User: The target is a helix-turn-helix domain protein from Methanobrevibacter woesei.

Target sequence: MTISKTIIEKNSVKKNHETLNTIILGKKGAETTVRIIDLLFKRPLNINQIAEQLGMHYNTASYHVNLLLESKLIKKEGGNYGAIYLPAKLLKENIHTYNKLKAELLKK

Starting nanobody, numbered sequentially along the chain: EVQLVESGGGVVQPGGSLRLSCAASGFTLIFDIMSWVRQAPGKGPEWVSRINLDSDTIYYADSVKGRFTISRDNSKNTLYLQMNSLRPEDTALYYCARWTVLLGRFHSSSQGTLVTVSS

Here is the predicted structure of the unmutated complex.
């Protein structure tokens, strides 16, 4: 018997956790996060630059960036003005595993 | 095939301790958020604990705080739940579940491990 993802995550939200609950992404959403990560491996960028380079709306880029921050896959540097994002230490230290998961995601 | 297999359940008296394990096969846990969920007889599933990718970001349900400790050993692909000061209301079938952000997948095991706390 498979327990519903929604039920599991609802129980955690009620306790005023200071971190956002992880939002469950479909394959398309996961591909978007991988595109962002790959871009950030090339150089640190702010959200406007990410949105522009990937051809998406600012709010879409912001949504995925915040998901990646919550998941600890990327980190934020800089103050409230002009923040830039880059891969987190966990991701950099495990690049081989990241590449394997990316390959699995892109397999049809 | 991706599998999650729980073990470590059993019958224990109130105040006792158990350590549950959840062994993962077919994937690595390094980029997974892991959770323990339990289901008592005649009740719906209740979330117990969550451990994020960094292993330092940990959450517990109020009913288990101070008594249960979640941990993970990514080198062994294993999630743990140390349960101390067990009470009869902790009696349940315990499941582990994974969320893989990079694949957009959520999966929980189908078997679970039974914990019975009884005099």
């Amino acid at each position: 018997m498979t327990i519903s993802k929604t039920i599991i995550e609802k129980n955690s939200v009620k306790k005023n956790h200071e971190t956002l609950n992880t939002i469950i992404l479909g394959k398309k959403g996961a591909e978007t996060t991988v595109r962002i990560i790959d871009l950030l491996f090339k150089r640190p960028l702010n959200i406007n630059q990410i949105a522009e380079q990937l051809g998406m709306h600012y709010n879409t880029a912001s949504y995925h960036v915040n998901l990646l921050l919550e998941s600890k896959l990327i980190k934020k540097e800089g103050g409230n003005y002009g923040a830039i994002y880059l891969p987190a230490k966990l991701l950099k230290e495990n690049i081989h595993t990241y590449n394997k998961l990316k390959a699995e995601l892109l397999k049809k | 095939e991706v599998q999650l297999v729980e073990s470590g359940g059993g019958v224990v008296q109130p105040g006792g301790s158990l350590r549950l394990s959840c062994a993962a096969s077919g994937f690595t846990l390094i980029f997974d958020i892991m959770s323990w969920v339990r289901q008592a007889p005649g009740k719906g599933p209740e979330w117990v604990s969550r451990i994020n990718l960094d292993s330092d970001t940990i959450y517990y349900a109020d009913s288990v705080k101070g008594r249960f400790t979640i941990s993970r050993d990514n080198s062994k692909n294993t999630l743990y739940l140390q349960m101390n000061s067990l009470r009869p209301e902790d009696t349940a079938l315990y499941y582990c579940a994974r969320w893989t952000v990079l694949l957009g997948r959520f999966h929980s095991s189908s078997q679970g491990t039974l914990v019975t706390v009884s005099s």

Expert: Every structure and binding effect discussed here is a computational prediction, not a measurement.

User: What does the binder mutation F106L do?

Expert: It comes out behind the starting design in the prediction. F106 rests against the target's helical S4, K5 and I8, while the leucine version has no reliable placement. The smaller side chain may fill this spot less well. The starting design remains the parent, the best so far and the base for the next mutation.

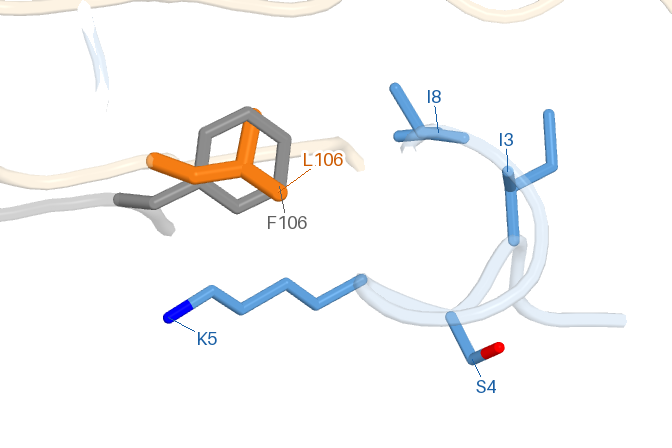
F106L beside target I3, S4, K5 and I8, with the old side chain gray, the new one orange and target residues blue. The close-ups each come from a single predicted structure, whose polar contacts are dashed; only those that persist from model to model count as bonds in the text.

User: What about L53V, G104M and H107K together?

Expert: This design falls behind the parent. L53 lies against target S71, L73 and L90, G104 only grazes target L25, G26 and A30, and H107 has no lasting contact. The new complex is too uncertain to single out a mutation.

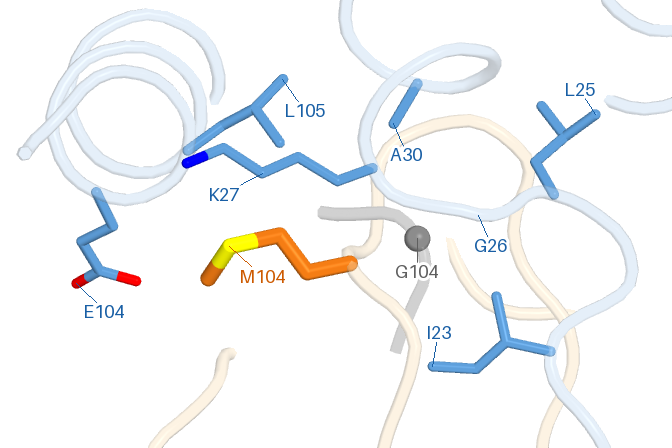
G104M near target L25, G26 and A30.

User: How does R105K fare?

Expert: It comes out about level, so the parent stays. Lysine keeps arginine's salt bridge to target E104 but not its packing there, suggesting that the positive charge matters most.

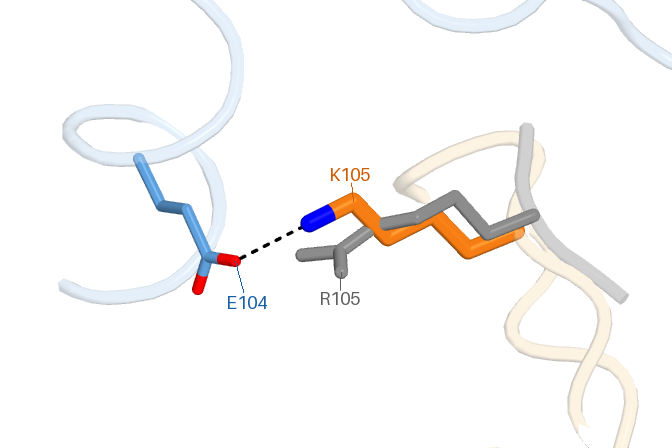
R105K beside target E104.

User: And R50S, L103I and F106Y?

Expert: The prediction puts them behind. In the parent, R50 just brushes target S12 and T19, L103 meets target L101, E104 and L105, and F106 sits on target S4, K5 and I8. The variant has no dependable pose, so contacts cannot explain the result.

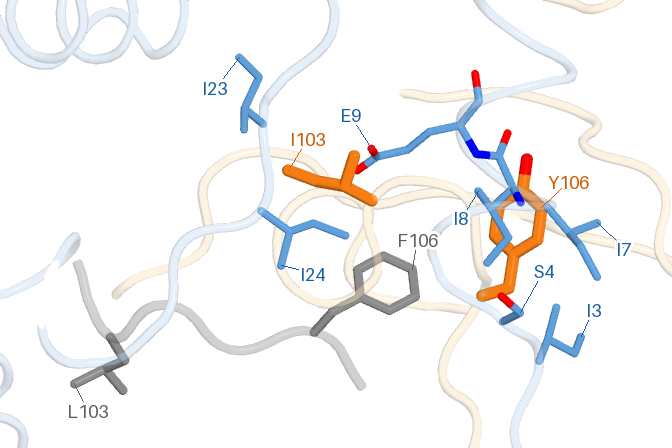
L103I and F106Y laid onto the parent's pose, with target S4, I7, I8, I23 and I24.

User: What happens with N52T, L53P and G104R?

Expert: This design comes out far ahead in the prediction and becomes the parent. Where G104 hardly reached the target, R104 packs along target L25, G26, G29 and A30 and pairs backbone to backbone with L25. It also hydrogen-bonds to the target's G29 backbone, T33 and H64. Arginine's length and hydrogen-bonding tip plausibly suit this junction of loop and helices.

T52 touches target K72, whereas N52 had no steady partner. P53 keeps leucine's contacts with target S71 and L90 but exchanges L73 for K72. The whole binder shifts: I33 meets target S71, while D56 forms a salt bridge and T57 a hydrogen bond with target K72. Binder V37, P45 and W47 lose target I8, I7 and N11, respectively. The gain belongs to the mutations as a group.

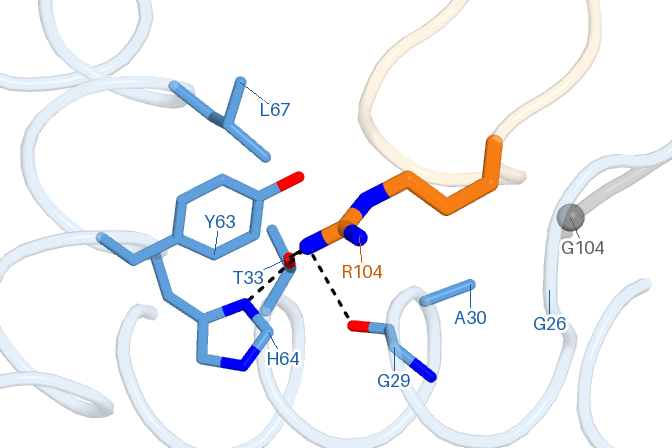
G104R among target G26, G29, A30, T33 and H64.

User: What do T57R, R105N and H107S do?

Expert: They land far behind the new parent, with no trustworthy pose. In the parent, T57 hydrogen-bonds to target K72, R105 touches target T22 and salt-bridges to E104, and H107 leans on target N21. Adding positive charge near the lysine and removing it near the glutamate could both hurt.

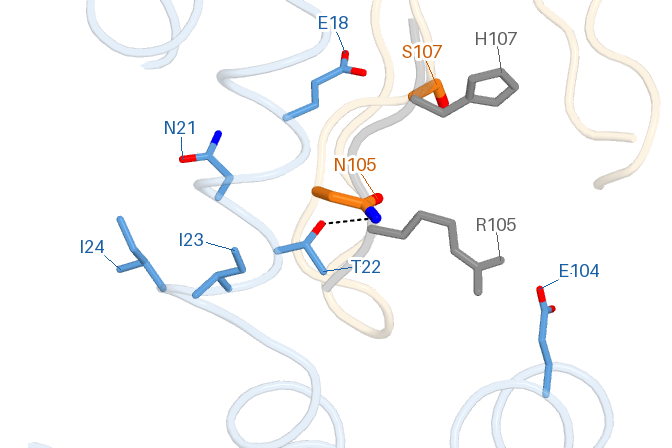
R105N and H107S with target N21, T22 and E104.

User: How about D54S, D56M and S108A?

Expert: The design comes out far behind. D54 rests against target K72, D56 forms a salt bridge with it, and S108 pairs its backbone with target N21. Losing the negative charges around that lysine is a plausible cause, but the variant's placement is unresolved and S108A may contribute.

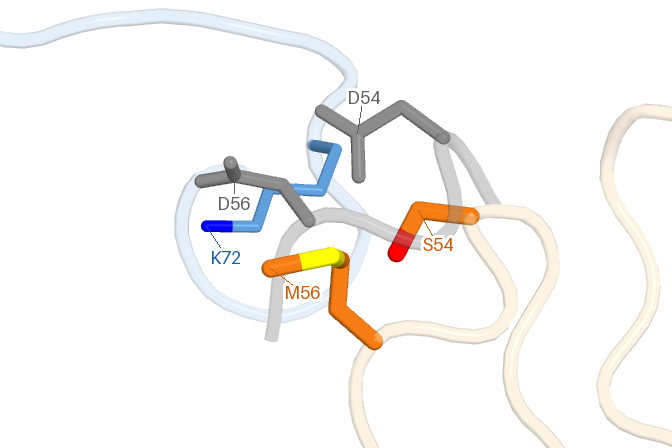
D54S and D56M beside target K72.

User: What does L103R do?

Expert: It comes out behind in the prediction. Leucine's contacts with target L101 and L105 give way to a salt bridge with target E104. Binder W99 also stops packing against target S4, and binder R104 against target G26. The charge pair apparently does not make up for the hydrophobic contact.

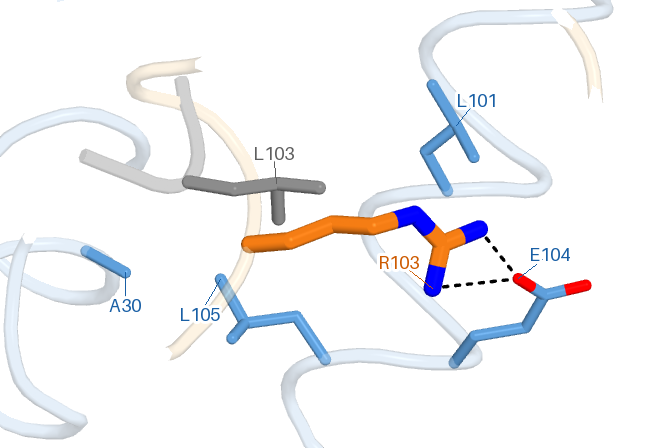
L103R near target L101, E104 and L105.

User: And R105Y?

Expert: The prediction places it far behind. Tyrosine keeps contact with target T22, hydrogen-bonds to it and reaches I24, but gives up the salt bridge to target E104. Since lysine held level in the earlier parent, charge seems more valuable here than extra packing.

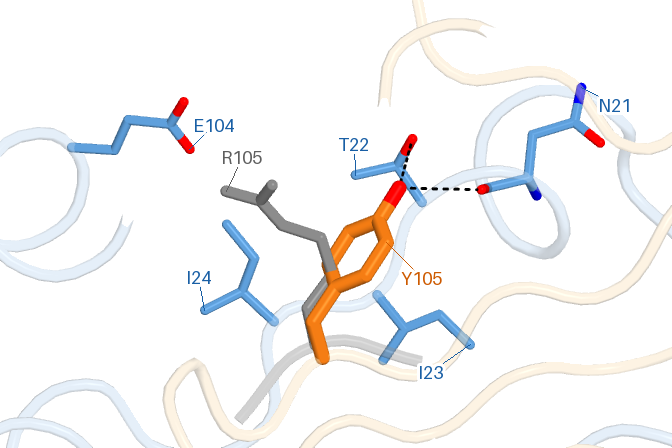
R105Y with target T22, I24 and E104.

User: How does F31T compare?

Expert: It trails the parent by a wide margin. F31 nestles among target L73, L90, L91, N94, T97, Y98 and L101, a largely hydrophobic pocket. Threonine yields no reliable complex, probably because it is too small and polar to replace the ring.

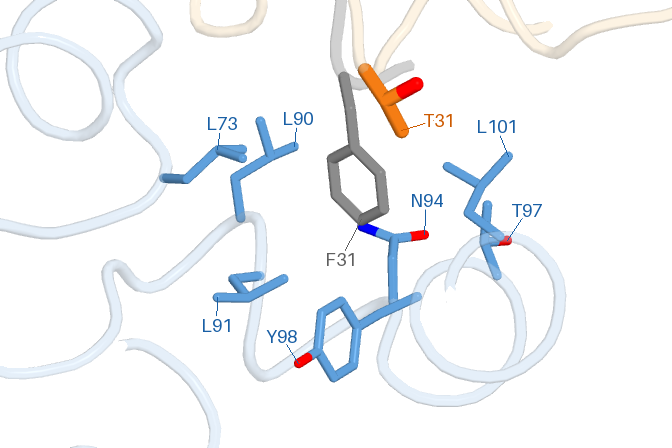
F31T laid onto the parent's pose, among target L73, L90, Y98 and L101.

User: What about W99H?

Expert: This one comes out far behind. W99 hydrogen-bonds to target S4 and lies against S4, I7 and L25, whereas histidine meets only I8. The pose moves, separating binder V101 from target L73 and binder R105 from target T22, and breaking binder R104's backbone bond to target L25. The larger ring may brace the whole binding loop.

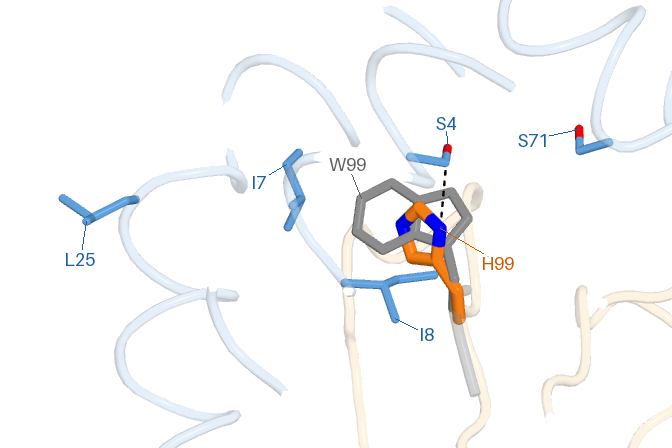
W99H near target S4, I7, I8 and L25.

User: What happens with D54E, R104N and F106M?

Expert: Together they fall far behind, and their contacts cannot be placed with confidence. In the parent, D54 touches target K72, R104 bonds to target L25, G29, T33 and H64, and F106 packs against target I8 and I23 while pairing with the I23 backbone. Asparagine probably lacks arginine's reach, though its effect is not isolated.

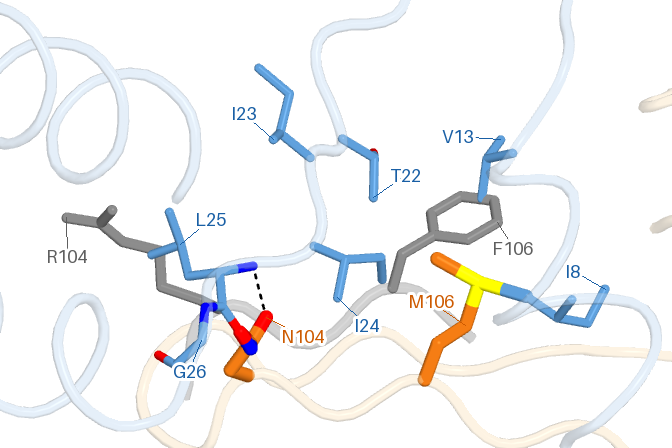
R104N and F106M with target I8, I23, L25 and G26.

User: And F31T, W99H and L103D in one design?

Expert: It comes out far behind in the prediction, without a settled pose. It alters F31 in the hydrophobic pocket, W99 against target S4, I7 and L25, and L103 against target L101 and L105. F31T and W99H each lose heavily alone, so the aspartate's share is unknown.

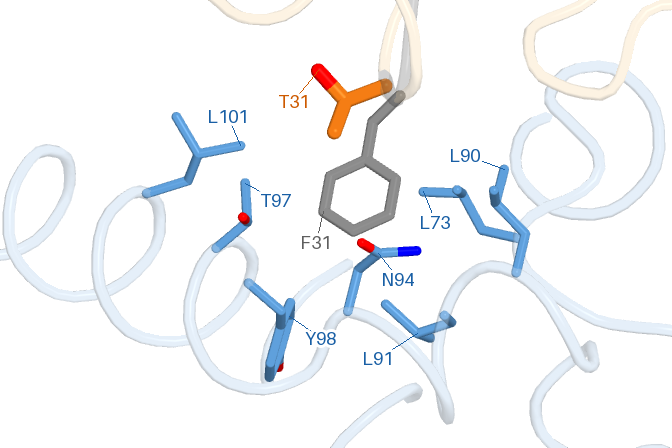
F31T overlaid on the parent's pose, with target L73, L91, N94 and Y98.

User: How do F31V, T57D and S108I fare?

Expert: They end up far behind. The parent uses F31 in the pocket, T57 at target K72 and S108 along the backbone of target N21. Valine may underfill the pocket, but no clear arrangement emerges to separate the effects.

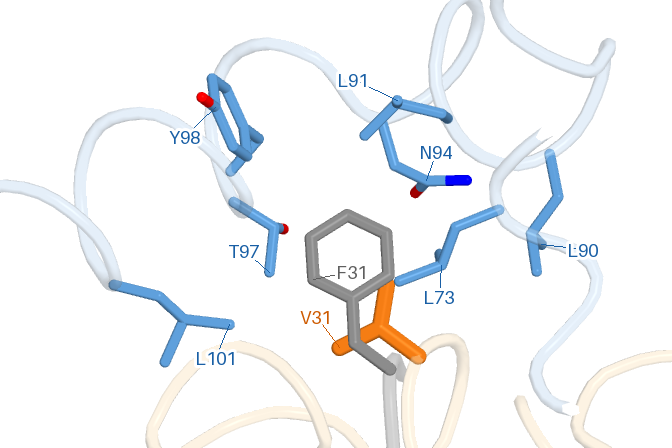
F31V among target L73, L90, Y98 and L101.

User: What does F31Y do?

Expert: The prediction leaves it far behind, with no dependable placement. Tyrosine keeps the ring that fits among the target's leucines and Y98, adding only a hydroxyl. Taken with F31T, this suggests a pocket selective for both size and nonpolar character.

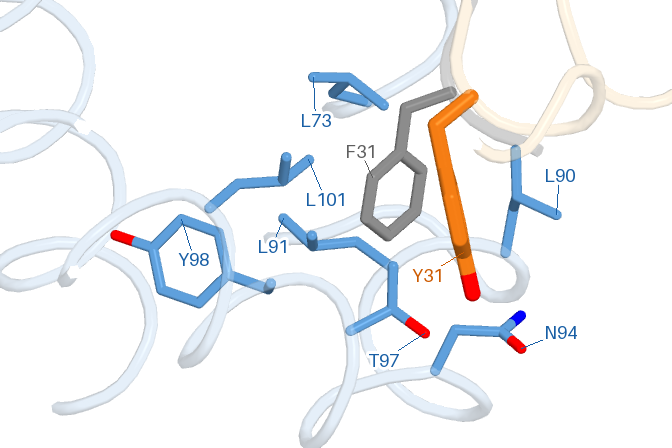
F31Y laid onto the parent's pose, with target L73, L90, L91 and Y98.

User: How about F106A?

Expert: It comes out far behind. Alanine keeps the backbone hydrogen bond to target I23 and touches N11, but loses phenylalanine's packing against I8 and I23. Binder W99 also loses target L25. Backbone pairing seems insufficient without a substantial hydrophobic side chain.

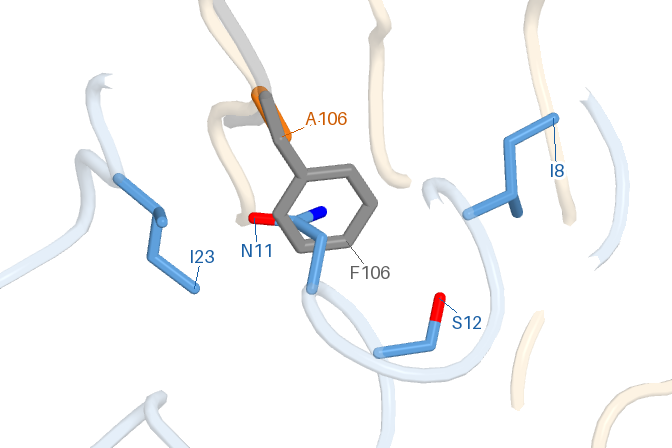
F106A near target I8, N11 and I23.

User: And R104K?

Expert: That design drops far behind. R104 runs along target L25, G26, G29 and A30 and hydrogen-bonds as far as T33 and H64, while the lysine version finds no convincing pose. Both are positive, so arginine's flat, branched hydrogen-bonding tip probably makes the difference.

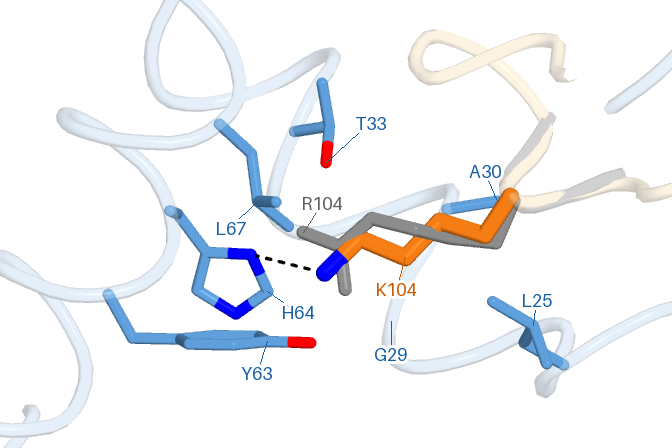
R104K among target L25, G29, T33 and H64.

User: What does F106L do in the current parent?

Expert: It comes out ahead in the prediction and becomes the parent. Leucine keeps the packing against target I8 and the backbone bond to I23, while trading packing on I23 for N11. Binder R50 gains a salt bridge to target E9 and binder R105 reaches target I24, although binder W99 no longer packs against target S4.

The same mutation fell behind in the starting design, where F106 faced target S4, K5 and I8. The shifted pose plausibly offers a space better suited to leucine.

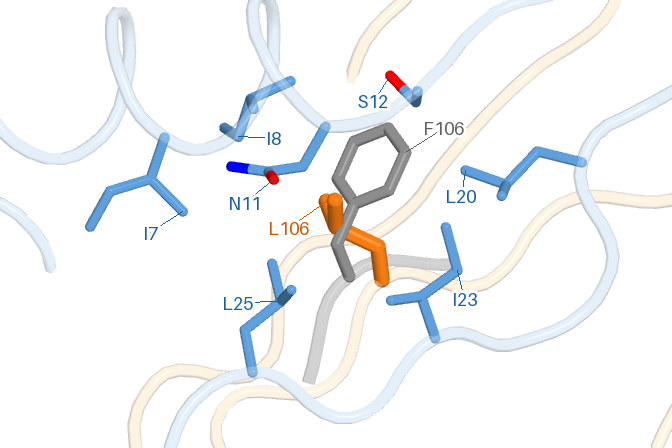
F106L with target I8, N11 and I23.

User: Which design is best overall, and what does this target want from a binder?

Expert: The best carries N52T, L53P, G104R and F106L. It comes out far ahead of the start in the prediction, with a confidently modelled interface.

Its sequence is: EVQLVESGGGVVQPGGSLRLSCAASGFTLIFDIMSWVRQAPGKGPEWVSRITPDSDTIYYADSVKGRFTISRDNSKNTLYLQMNSLRPEDTALYYCARWTVLLRRLHSSSQGTLVTVSS

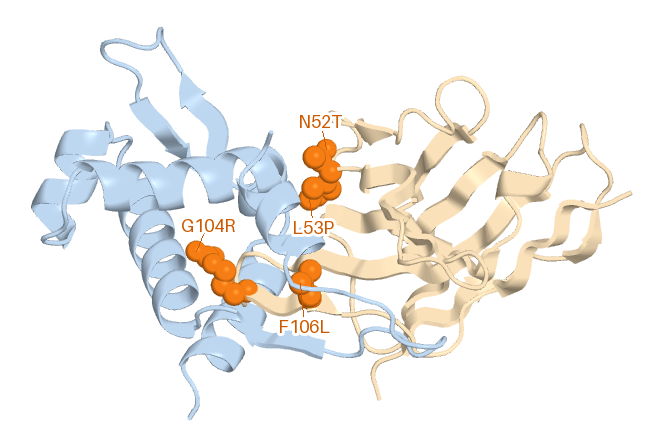
The final complex, with the target pale blue, the binder pale orange and side chains that differ from the start as orange spheres.

The predictions favor phenylalanine at binder position 31, in the pocket lined by target L73, L90, L91, Y98 and L101, and tryptophan at 99, against target I7, I8 and L25. They favor leucine at 103, beside target L101 and L105, and in this pose leucine at 106, against target I8. The backbones of binder R104, L106 and S108 pair with target L25, I23 and N21, respectively.

Among polar contacts, they favor arginine specifically at binder 104, reaching target G29 and H64, and a positive charge at 105, facing target E104. They also appear to favor binder T52, P53, D54, D56 and T57 around target K72, though that evidence comes only from combined mutations.

They disfavor a smaller or more polar residue at binder 31, histidine at 99, arginine at 103, lysine at 104, loss of charge at 105 and alanine at 106. A preference can depend on the pose, so a mutation is worth revisiting once the binder shifts.